The starting design is a 64-residue minibinder set against a toprim domain-containing protein from Bacteroides. The target sequence shown may be just one domain of that protein.

Target: MDRRQSSVLVFEGFMDYLSYLALKKGQAVPDCVVLNSVANLPKAVDILRSYGQVCCFLDNDEAGRKAVEDIGRQCEKVIDKAVHYLPHKDLNEFLQERIKSSLADRTKLGQACG

Starting binder: PKVYNIGYKIPNPEEKTLEELAQEVLEDDISKNKNISPEQRRRFFKMLEELVKQGVIKIIPASQ

Computed backbone of the complex, before any changes:
Amino acid sequence: MDRRQSSVLVFEGFMDYLSYLALKKGQAVPDCVVLNSVANLPKAVDILRSYGQVCCFLDNDEAGRKAVEDIGRQCEKVIDKAVHYLPHKDLNEFLQERIKSSLADRTKLGQACG
Amino acid sequence: PKVYNIGYKIPNPEEKTLEELAQEVLEDDISKNKNISPEQRRRFFKMLEELVKQGVIKIIPASQ
Repeated sequence: MDRRQSSVLVFEGFMDYLSYLALKKGQAVPDCVVLNSVANLPKAVDILRSYGQVCCFLDNDEAGRKAVEDIGRQCEKVIDKAVHYLPHKDLNEFLQERIKSSLADRTKLGQACG
Repeated sequence: PKVYNIGYKIPNPEEKTLEELAQEVLEDDISKNKNISPEQRRRFFKMLEELVKQGVIKIIPASQ
């Protein structure tokens, strides 16, 4: 197996990476790159090119969208995953809302009609 | 699976206790998001505890 048939995930911050791990609940995850600012993208390009596709989990703002475009110019296959957590700004905000909603649902299930 | 941490100064989680890792990640993220509530911080800490208990993230055990 070579890396060209595997995915790499790209995160803007380490908190986003940790949030992804929490959402996966211990399931196996692909290799990941944490940029710690989209300004560091040039340092990551060679790593990203070694994979078959790049899945971006960047912020839902201008800088994040521009970074996806930059990656797309330098890598053959780029998938923007930020649409999965709209309208939230980032993956951690999405996770926080899911945890809050899940706790509310459990409370309502405890009141379930009989 | 490999994690490439580009330009981030925080050492690998394996060099941190749970509290140290949470503090450093929250402090770095606070510089970007000024308004993290105490409730959000508590949930984030609980999330990290779950990841460690499940073996998803490895840290050093509390020593003192």

The binder's first strand runs alongside a target strand, with its K2, Y4 and I6 making backbone hydrogen bonds to target C32 and V34. Its two helices cover a neighboring, largely hydrophobic surface formed by target M15, L18, L21 and A22, and the second helix also reaches target L95, Q96 and I99. All the structures here are models, and every effect on binding is a computed estimate that no experiment has checked. Each trial alters the best design so far, which we call the parent.

We begin with N33K, in the loop between the binder's helices, and it is predicted to strengthen binding. The asparagine has no consistent contact with the target. Lysine forms a salt bridge with target D90 and a hydrogen bond to target N92, while binder V25 picks up target F14. A long, positively charged side chain seems well suited to reaching this acidic spot. K33 is carried forward.

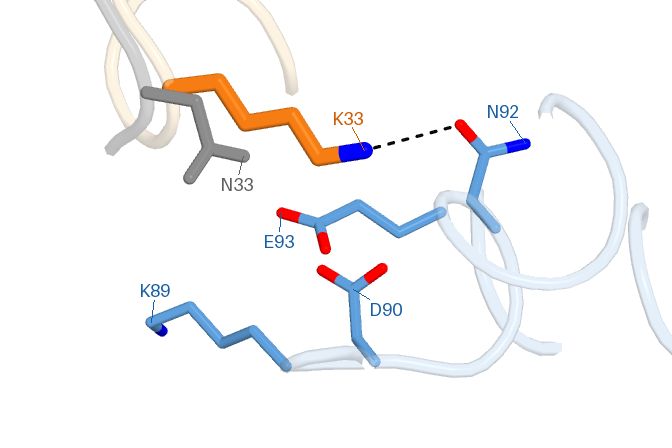
N33K near target K89, D90, N92 and E93, with the old side chain in gray, the new one in orange and target residues in blue. Only one of the repeated predictions is pictured each time, with dashes for its possible hydrogen bonds; some don't hold up in repeat predictions, and the text doesn't count them.

With R43A, in the second helix, the modelled interaction gets weaker. Arginine hydrogen-bonds to target Q96 and rests against target I99, whereas alanine only touches Q96, probably because it is short and has no polar group. The binder's loop changes partners too: K32 and K33 lose their salt bridges to target D16 and D90, and binder K34 pairs with D90 instead. The parent keeps R43.

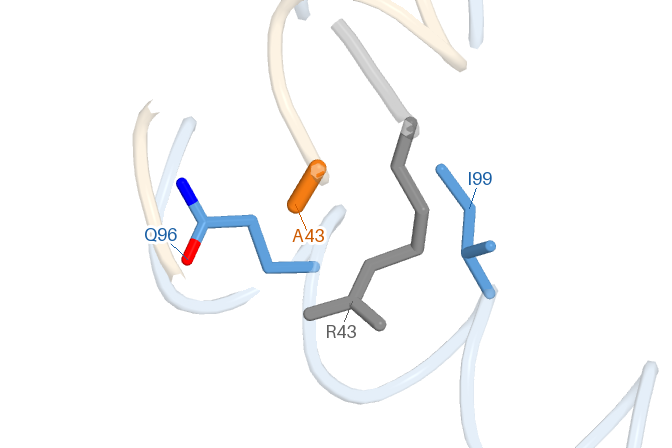
R43A beside target Q96 and I99.

D29K, in the first helix, gives a poorer predicted binder. The aspartate lies against target M15, but the lysine variant cannot be placed reliably on the target, so we have no new contacts to read. Reversing the charge close to the binder's own K32 and K33 may be unfavorable, though that is conjecture. D29 stays.

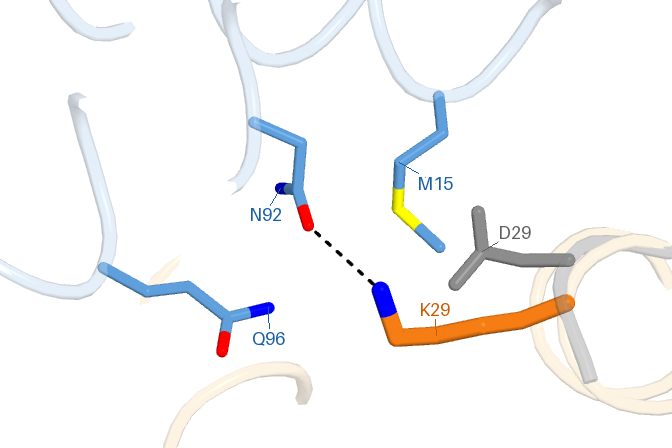
D29K with target M15, N92 and Q96.

K33Q, in the loop between the helices, underperforms in silico by a wide margin. The parent's lysine engages target D90 and N92, and with glutamine the model finds no convincing arrangement of the complex. A neutral amide cannot form the salt bridge, which suggests that charge matters here. That is not a full explanation, since the starting design docks with a neutral asparagine. We keep the lysine.

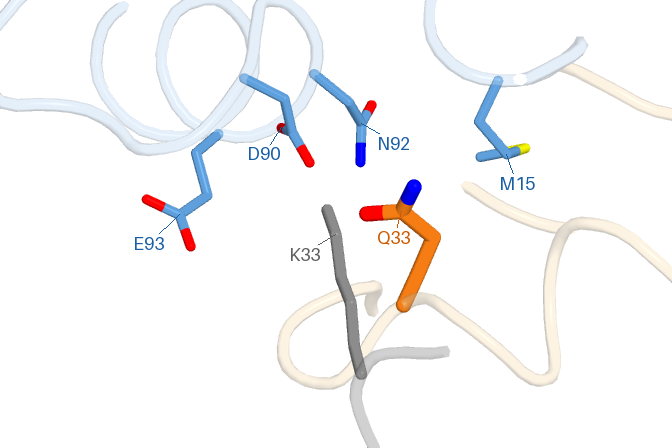
K33Q among target M15, D90, N92 and E93.

Next comes L21V, in the binder's first helix, and the modelled interaction becomes much weaker. This leucine only grazes target F14, yet the valine variant has no dependable docked structure. So little contact does not account for the loss. Valine is shorter and less comfortable in a helix, so it may disturb the binder's own fold. The change is dropped.

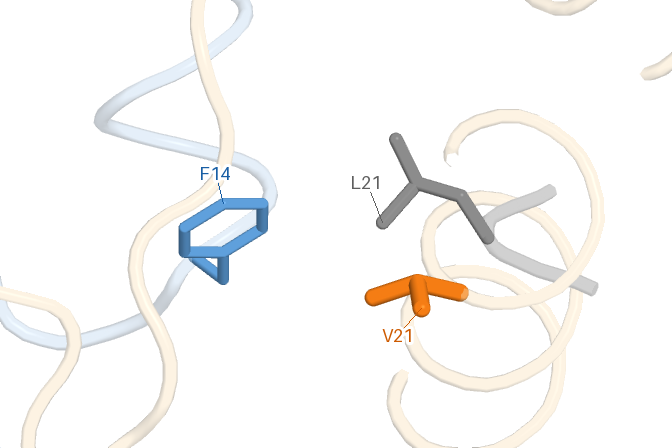
L21V near target F14, with the variant laid onto the parent's pose.

L51Y, in the second helix, is predicted to weaken binding sharply. Leucine nestles against target L18, L21 and A22, and with tyrosine the binder's placement becomes uncertain. A plausible reading is that this nonpolar patch fits an aliphatic side chain but has little room for a rigid ring tipped with a hydroxyl. The parent retains L51.

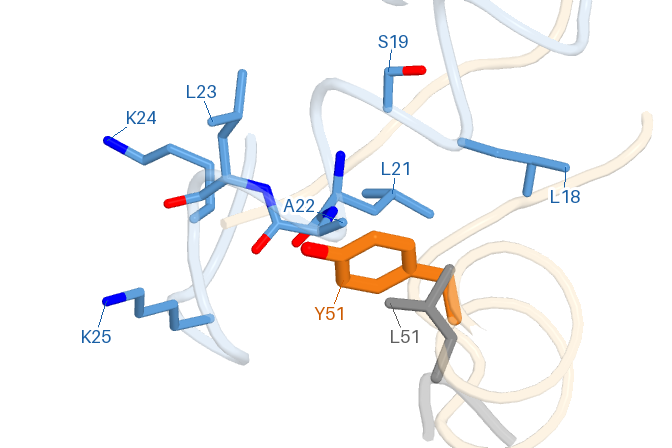
L51Y by target L18, L21, A22 and their neighbors, with the variant superimposed on the parent's pose.

D29E, in the first helix, outperforms the parent in silico. Glutamate keeps the contact with target M15, although it brings its negative charge close to target D90. Elsewhere, binder I57 gains target L21, and binder K32 loses its salt bridge to target D16. These mixed effects do not clearly explain the gain. The extra methylene may improve the fit, and glutamate generally suits a helix better than aspartate. E29 joins the parent.

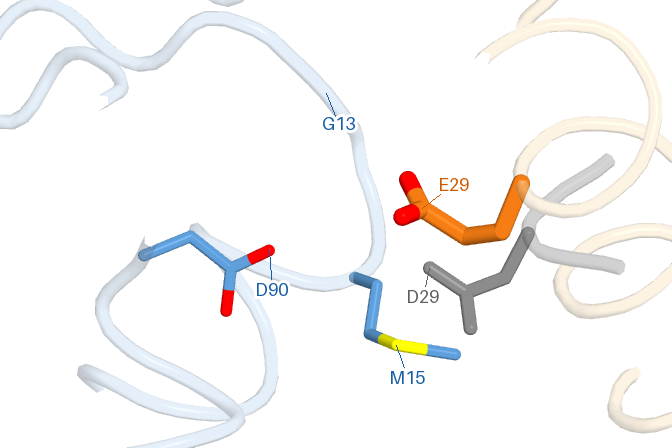
D29E next to target G13, M15 and D90.

Q40M, in the second helix, leaves predicted binding about where it was. Both residues lie against target Q96 and hydrogen-bond to it through the backbone, so the glutamine's amide appears dispensable. Binder I10 and I57 lose contacts elsewhere, with no evident net effect. The parent is unchanged.

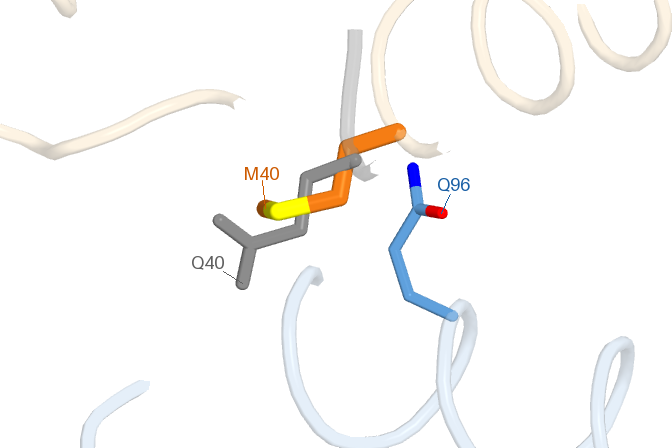
Q40M against target Q96.

F44W, also in the second helix, makes a poorer predicted binder. Phenylalanine covers target M15 and L18, while tryptophan holds on to M15 alone. Binder L48 also loses target L18, and binder R43 loses target Q96. The larger ring may keep the helix from settling onto the target, so that more bulk yields less packing. F44 remains.

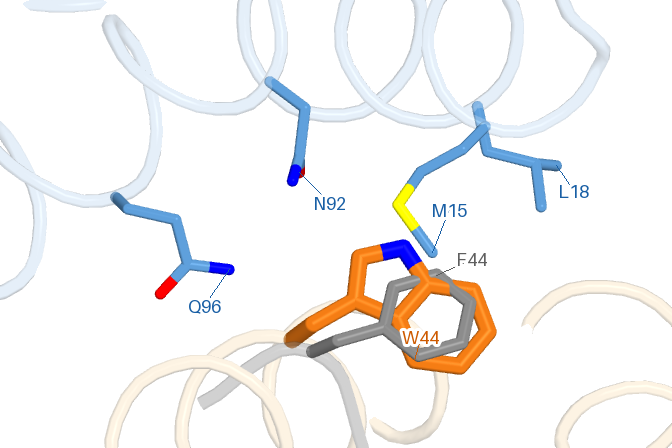
F44W with target M15, L18, N92 and Q96.

For R43N, one residue earlier, the modelled interaction is essentially unchanged. In the current parent, arginine leans on target Q96 and K100. Asparagine hydrogen-bonds to Q96 and touches target I99. Taken with the alanine result, this suggests that the position needs no positive charge but benefits from a polar side chain able to engage this helix. Without a gain, R43 stays.

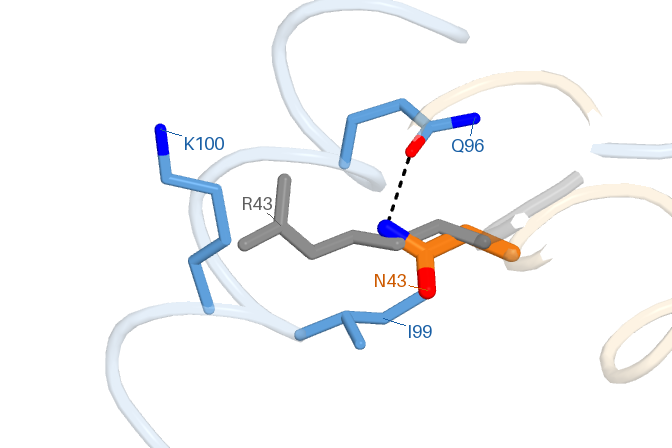
R43N beside target Q96, I99 and K100.

L48P, further along the second helix, gives a far poorer predicted binder. Leucine contacts target L18, and the proline variant settles into no trustworthy pose. Proline lacks the backbone NH that a helix needs for hydrogen bonding, so it probably distorts this helix as well as removing a hydrophobic contact. We keep L48.

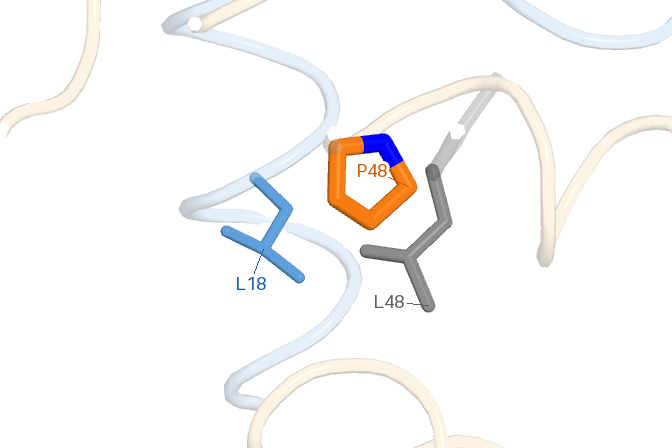
L48P near target L18.

With L26K, in the first helix, predicted binding falls steeply. The leucine only brushes target M15 in this parent, but with lysine the complex cannot be modelled with confidence. That faint contact says little about why. A charge may be costly beside the hydrophobic interface, or the leucine may help hold the binder together. The change is set aside.

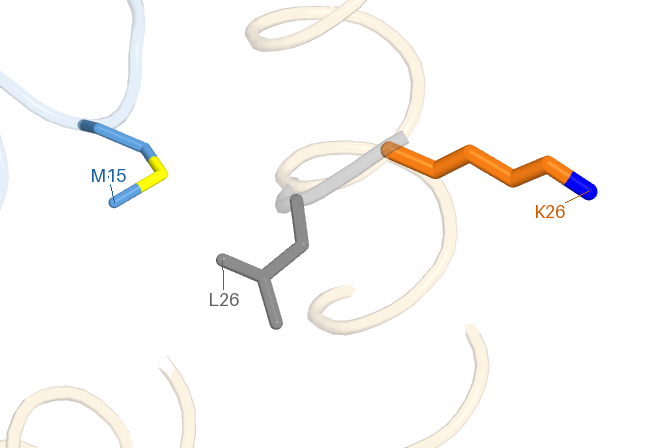
L26K near target M15.

N5L, in the binder's first strand, is a better predicted binder. Asparagine makes only marginal contact with target V34 in this parent, whereas leucine packs against both V34 and target F14, a natural pairing of nonpolar side chains. The whole binder shifts as well. Its V3, Y8 and L26 gain target C32, N36 and F14, respectively, while its I6 loses target N36 and N40 and its I10 loses F14. The benefit may come from both the local packing and the new seating. L5 is carried forward.

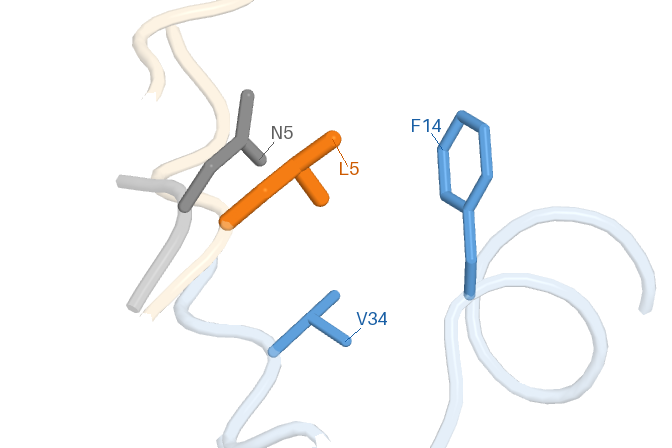
N5L with target F14 and V34.

K2R/Q40L changes the first strand and the second helix together, and the modelled interaction gets stronger. Arginine preserves the lysine's backbone hydrogen bonds to target D31 and C32, though it gives up packing on D31 and comes near the like-charged target R3. Leucine rests on target Q96, where glutamine only skims L95, Q96 and I99. Firmer packing there could help, but neither change is tested alone, so we cannot assign the credit. Both enter the parent.

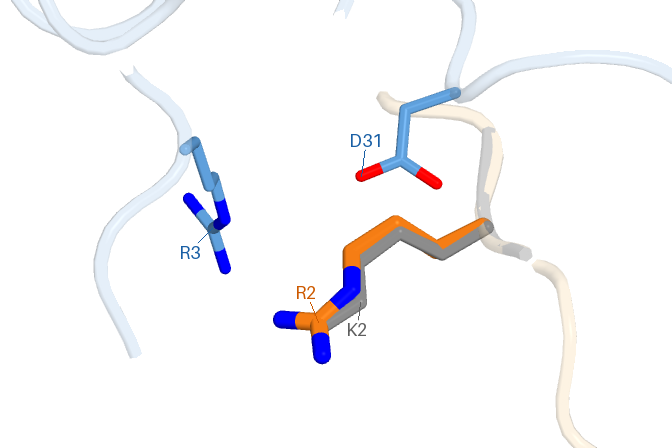
The K2R change of K2R/Q40L, beside target R3 and D31.

L5D/F44Q, again spanning the first strand and second helix, is predicted to weaken binding greatly. Aspartate trades the leucine's packing on target F14 and V34 for a hydrogen bond to target N36. Glutamine keeps target M15 and hydrogen-bonds to target N92, but abandons the phenylalanine's contacts with target L18, S19 and L95. The binder shifts, and its V3, Y8 and L26 lose the contacts that arrived with N5L. The new hydrogen bonds apparently cannot repay the lost hydrophobic packing, although each change's share is unknown. Neither is kept.

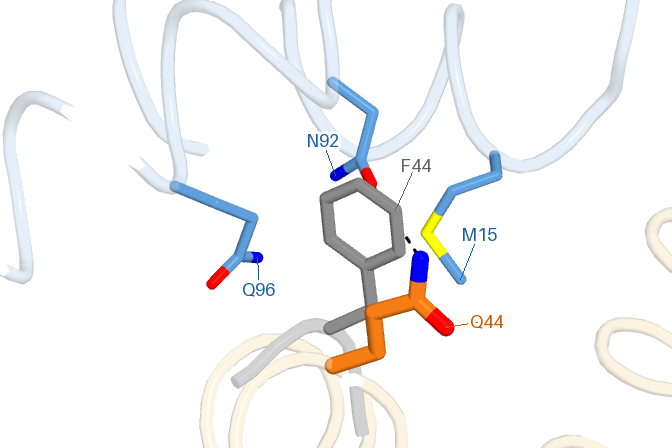
The F44Q change of L5D/F44Q near target M15, N92 and Q96, with the old binder laid onto the new pose.

L26M, in the first helix, underperforms in silico. Leucine now lies against target F14 and L18, and methionine touches the same residues. The variant even adds contacts, from binder G7 to target N36 and from binder L40 to target L95 and I99, so the contacts do not explain the decline. Perhaps branched leucine fills the space better than the more flexible methionine. L26 stays.

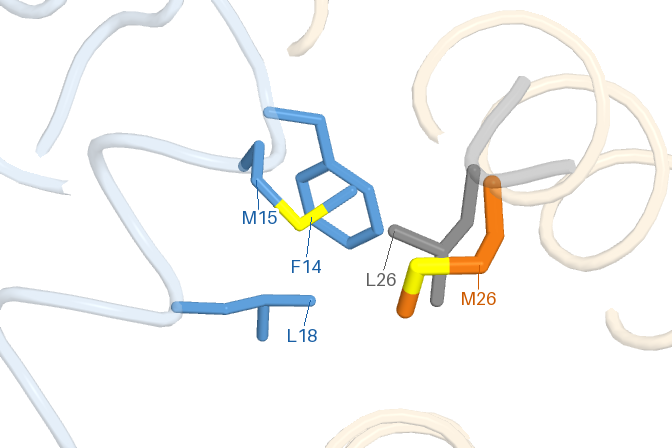
L26M among target F14, M15 and L18.

I57V, in the binder's second strand, makes no appreciable difference to predicted binding. Isoleucine is barely within reach of target F14, and the shorter valine has no persistent target contact. In this pose the position seems peripheral enough to spare a methyl group. The parent keeps I57.

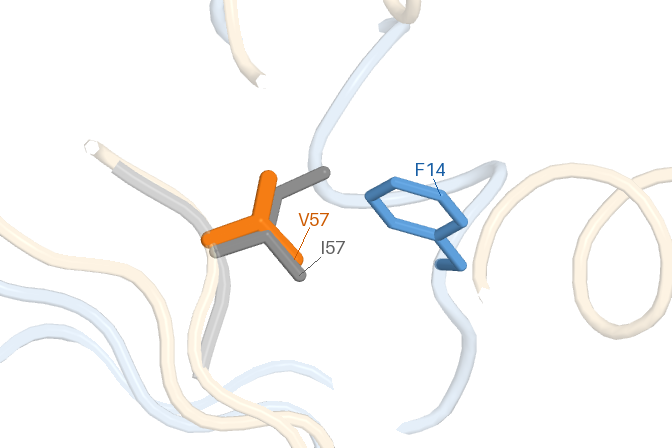
I57V near target F14.

L5I, in the first strand, performs on a par with the parent in silico. Isoleucine retains target F14 but loses target V34. Meanwhile, binder E29 gains packing on target M15, and binder A62 makes a backbone hydrogen bond to target K43. Either branched hydrophobic residue appears to serve here, and L5 is retained.

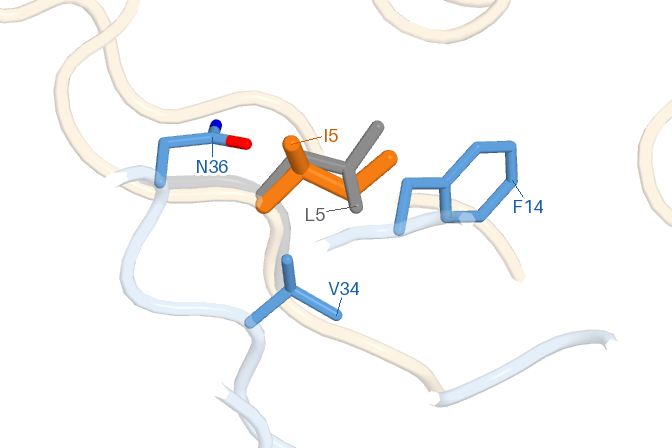
L5I with target F14, V34 and N36.

Y4I, also in the first strand, is predicted to strengthen binding. Isoleucine preserves the backbone pairing with target C32 and V34 and the packing on target I47. It gives up the tyrosine's hydrogen bond to target R3 and its contact with target V33, and binder I6 loses target A44. In return, binder R2 gains a salt bridge with target D31 and a hydrogen bond to target Y51, and the backbone of binder G7 bonds to target N36. Isoleucine favors strands, and its smaller size may let its neighbors settle more closely. I4 is kept.

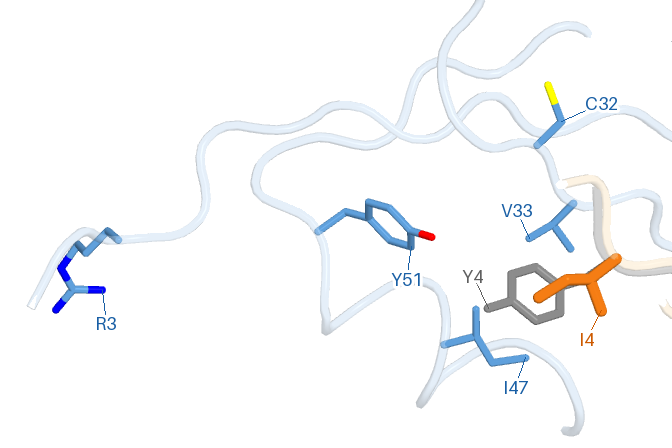
Y4I among target R3, C32, V33, I47 and Y51.

That variant is the best design overall. It carries K2R/Y4I/N5L/D29E/N33K/Q40L, has a confidently modelled interface, and is a far better predicted binder than the starting design.

Final binder: PRVILIGYKIPNPEEKTLEELAQEVLEDEISKKKNISPELRRRFFKMLEELVKQGVIKIIPASQ

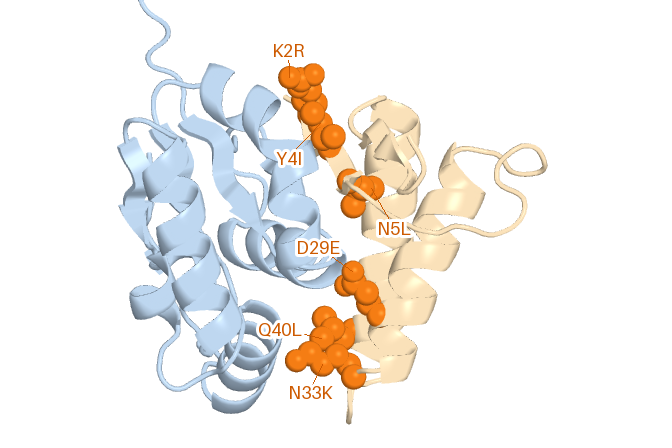
The whole final complex, with the target in pale blue, the binder in pale orange and the side chains that differ from the start as orange spheres.

So what does this target want? The predictions favor a binder strand whose positions 2, 4 and 6 pair through the backbone with target C32 and V34. Along it, they favor isoleucine over tyrosine at 4, and leucine or isoleucine at 5, facing target F14. Arginine at 2 reaches target D31 and Y51, although its benefit, like that of leucine at 40, is not established separately.

On the helices, the predictions favor well-fitted hydrophobic side chains over target F14, M15, L18 and L21: leucine at binder positions 26, 48 and 51 and phenylalanine at 44, accompanied by the untested V25 and M47. Next to this patch, they favor lysine at 33, which pairs with target D90 and E93 in the final model, and glutamate at 29, which there hydrogen-bonds to the backbone of target F14 and M15. Position 43 accepts arginine or asparagine, and 57 isoleucine or valine.

The models argue against larger aromatics at binder positions 44 and 51, lysine at 26 or 29, methionine at 26, alanine at 43, a neutral amide at 33, proline at 48, and making 5 and 44 polar together. They also favor leaving the binder's L21 in place, even though it hardly meets the target.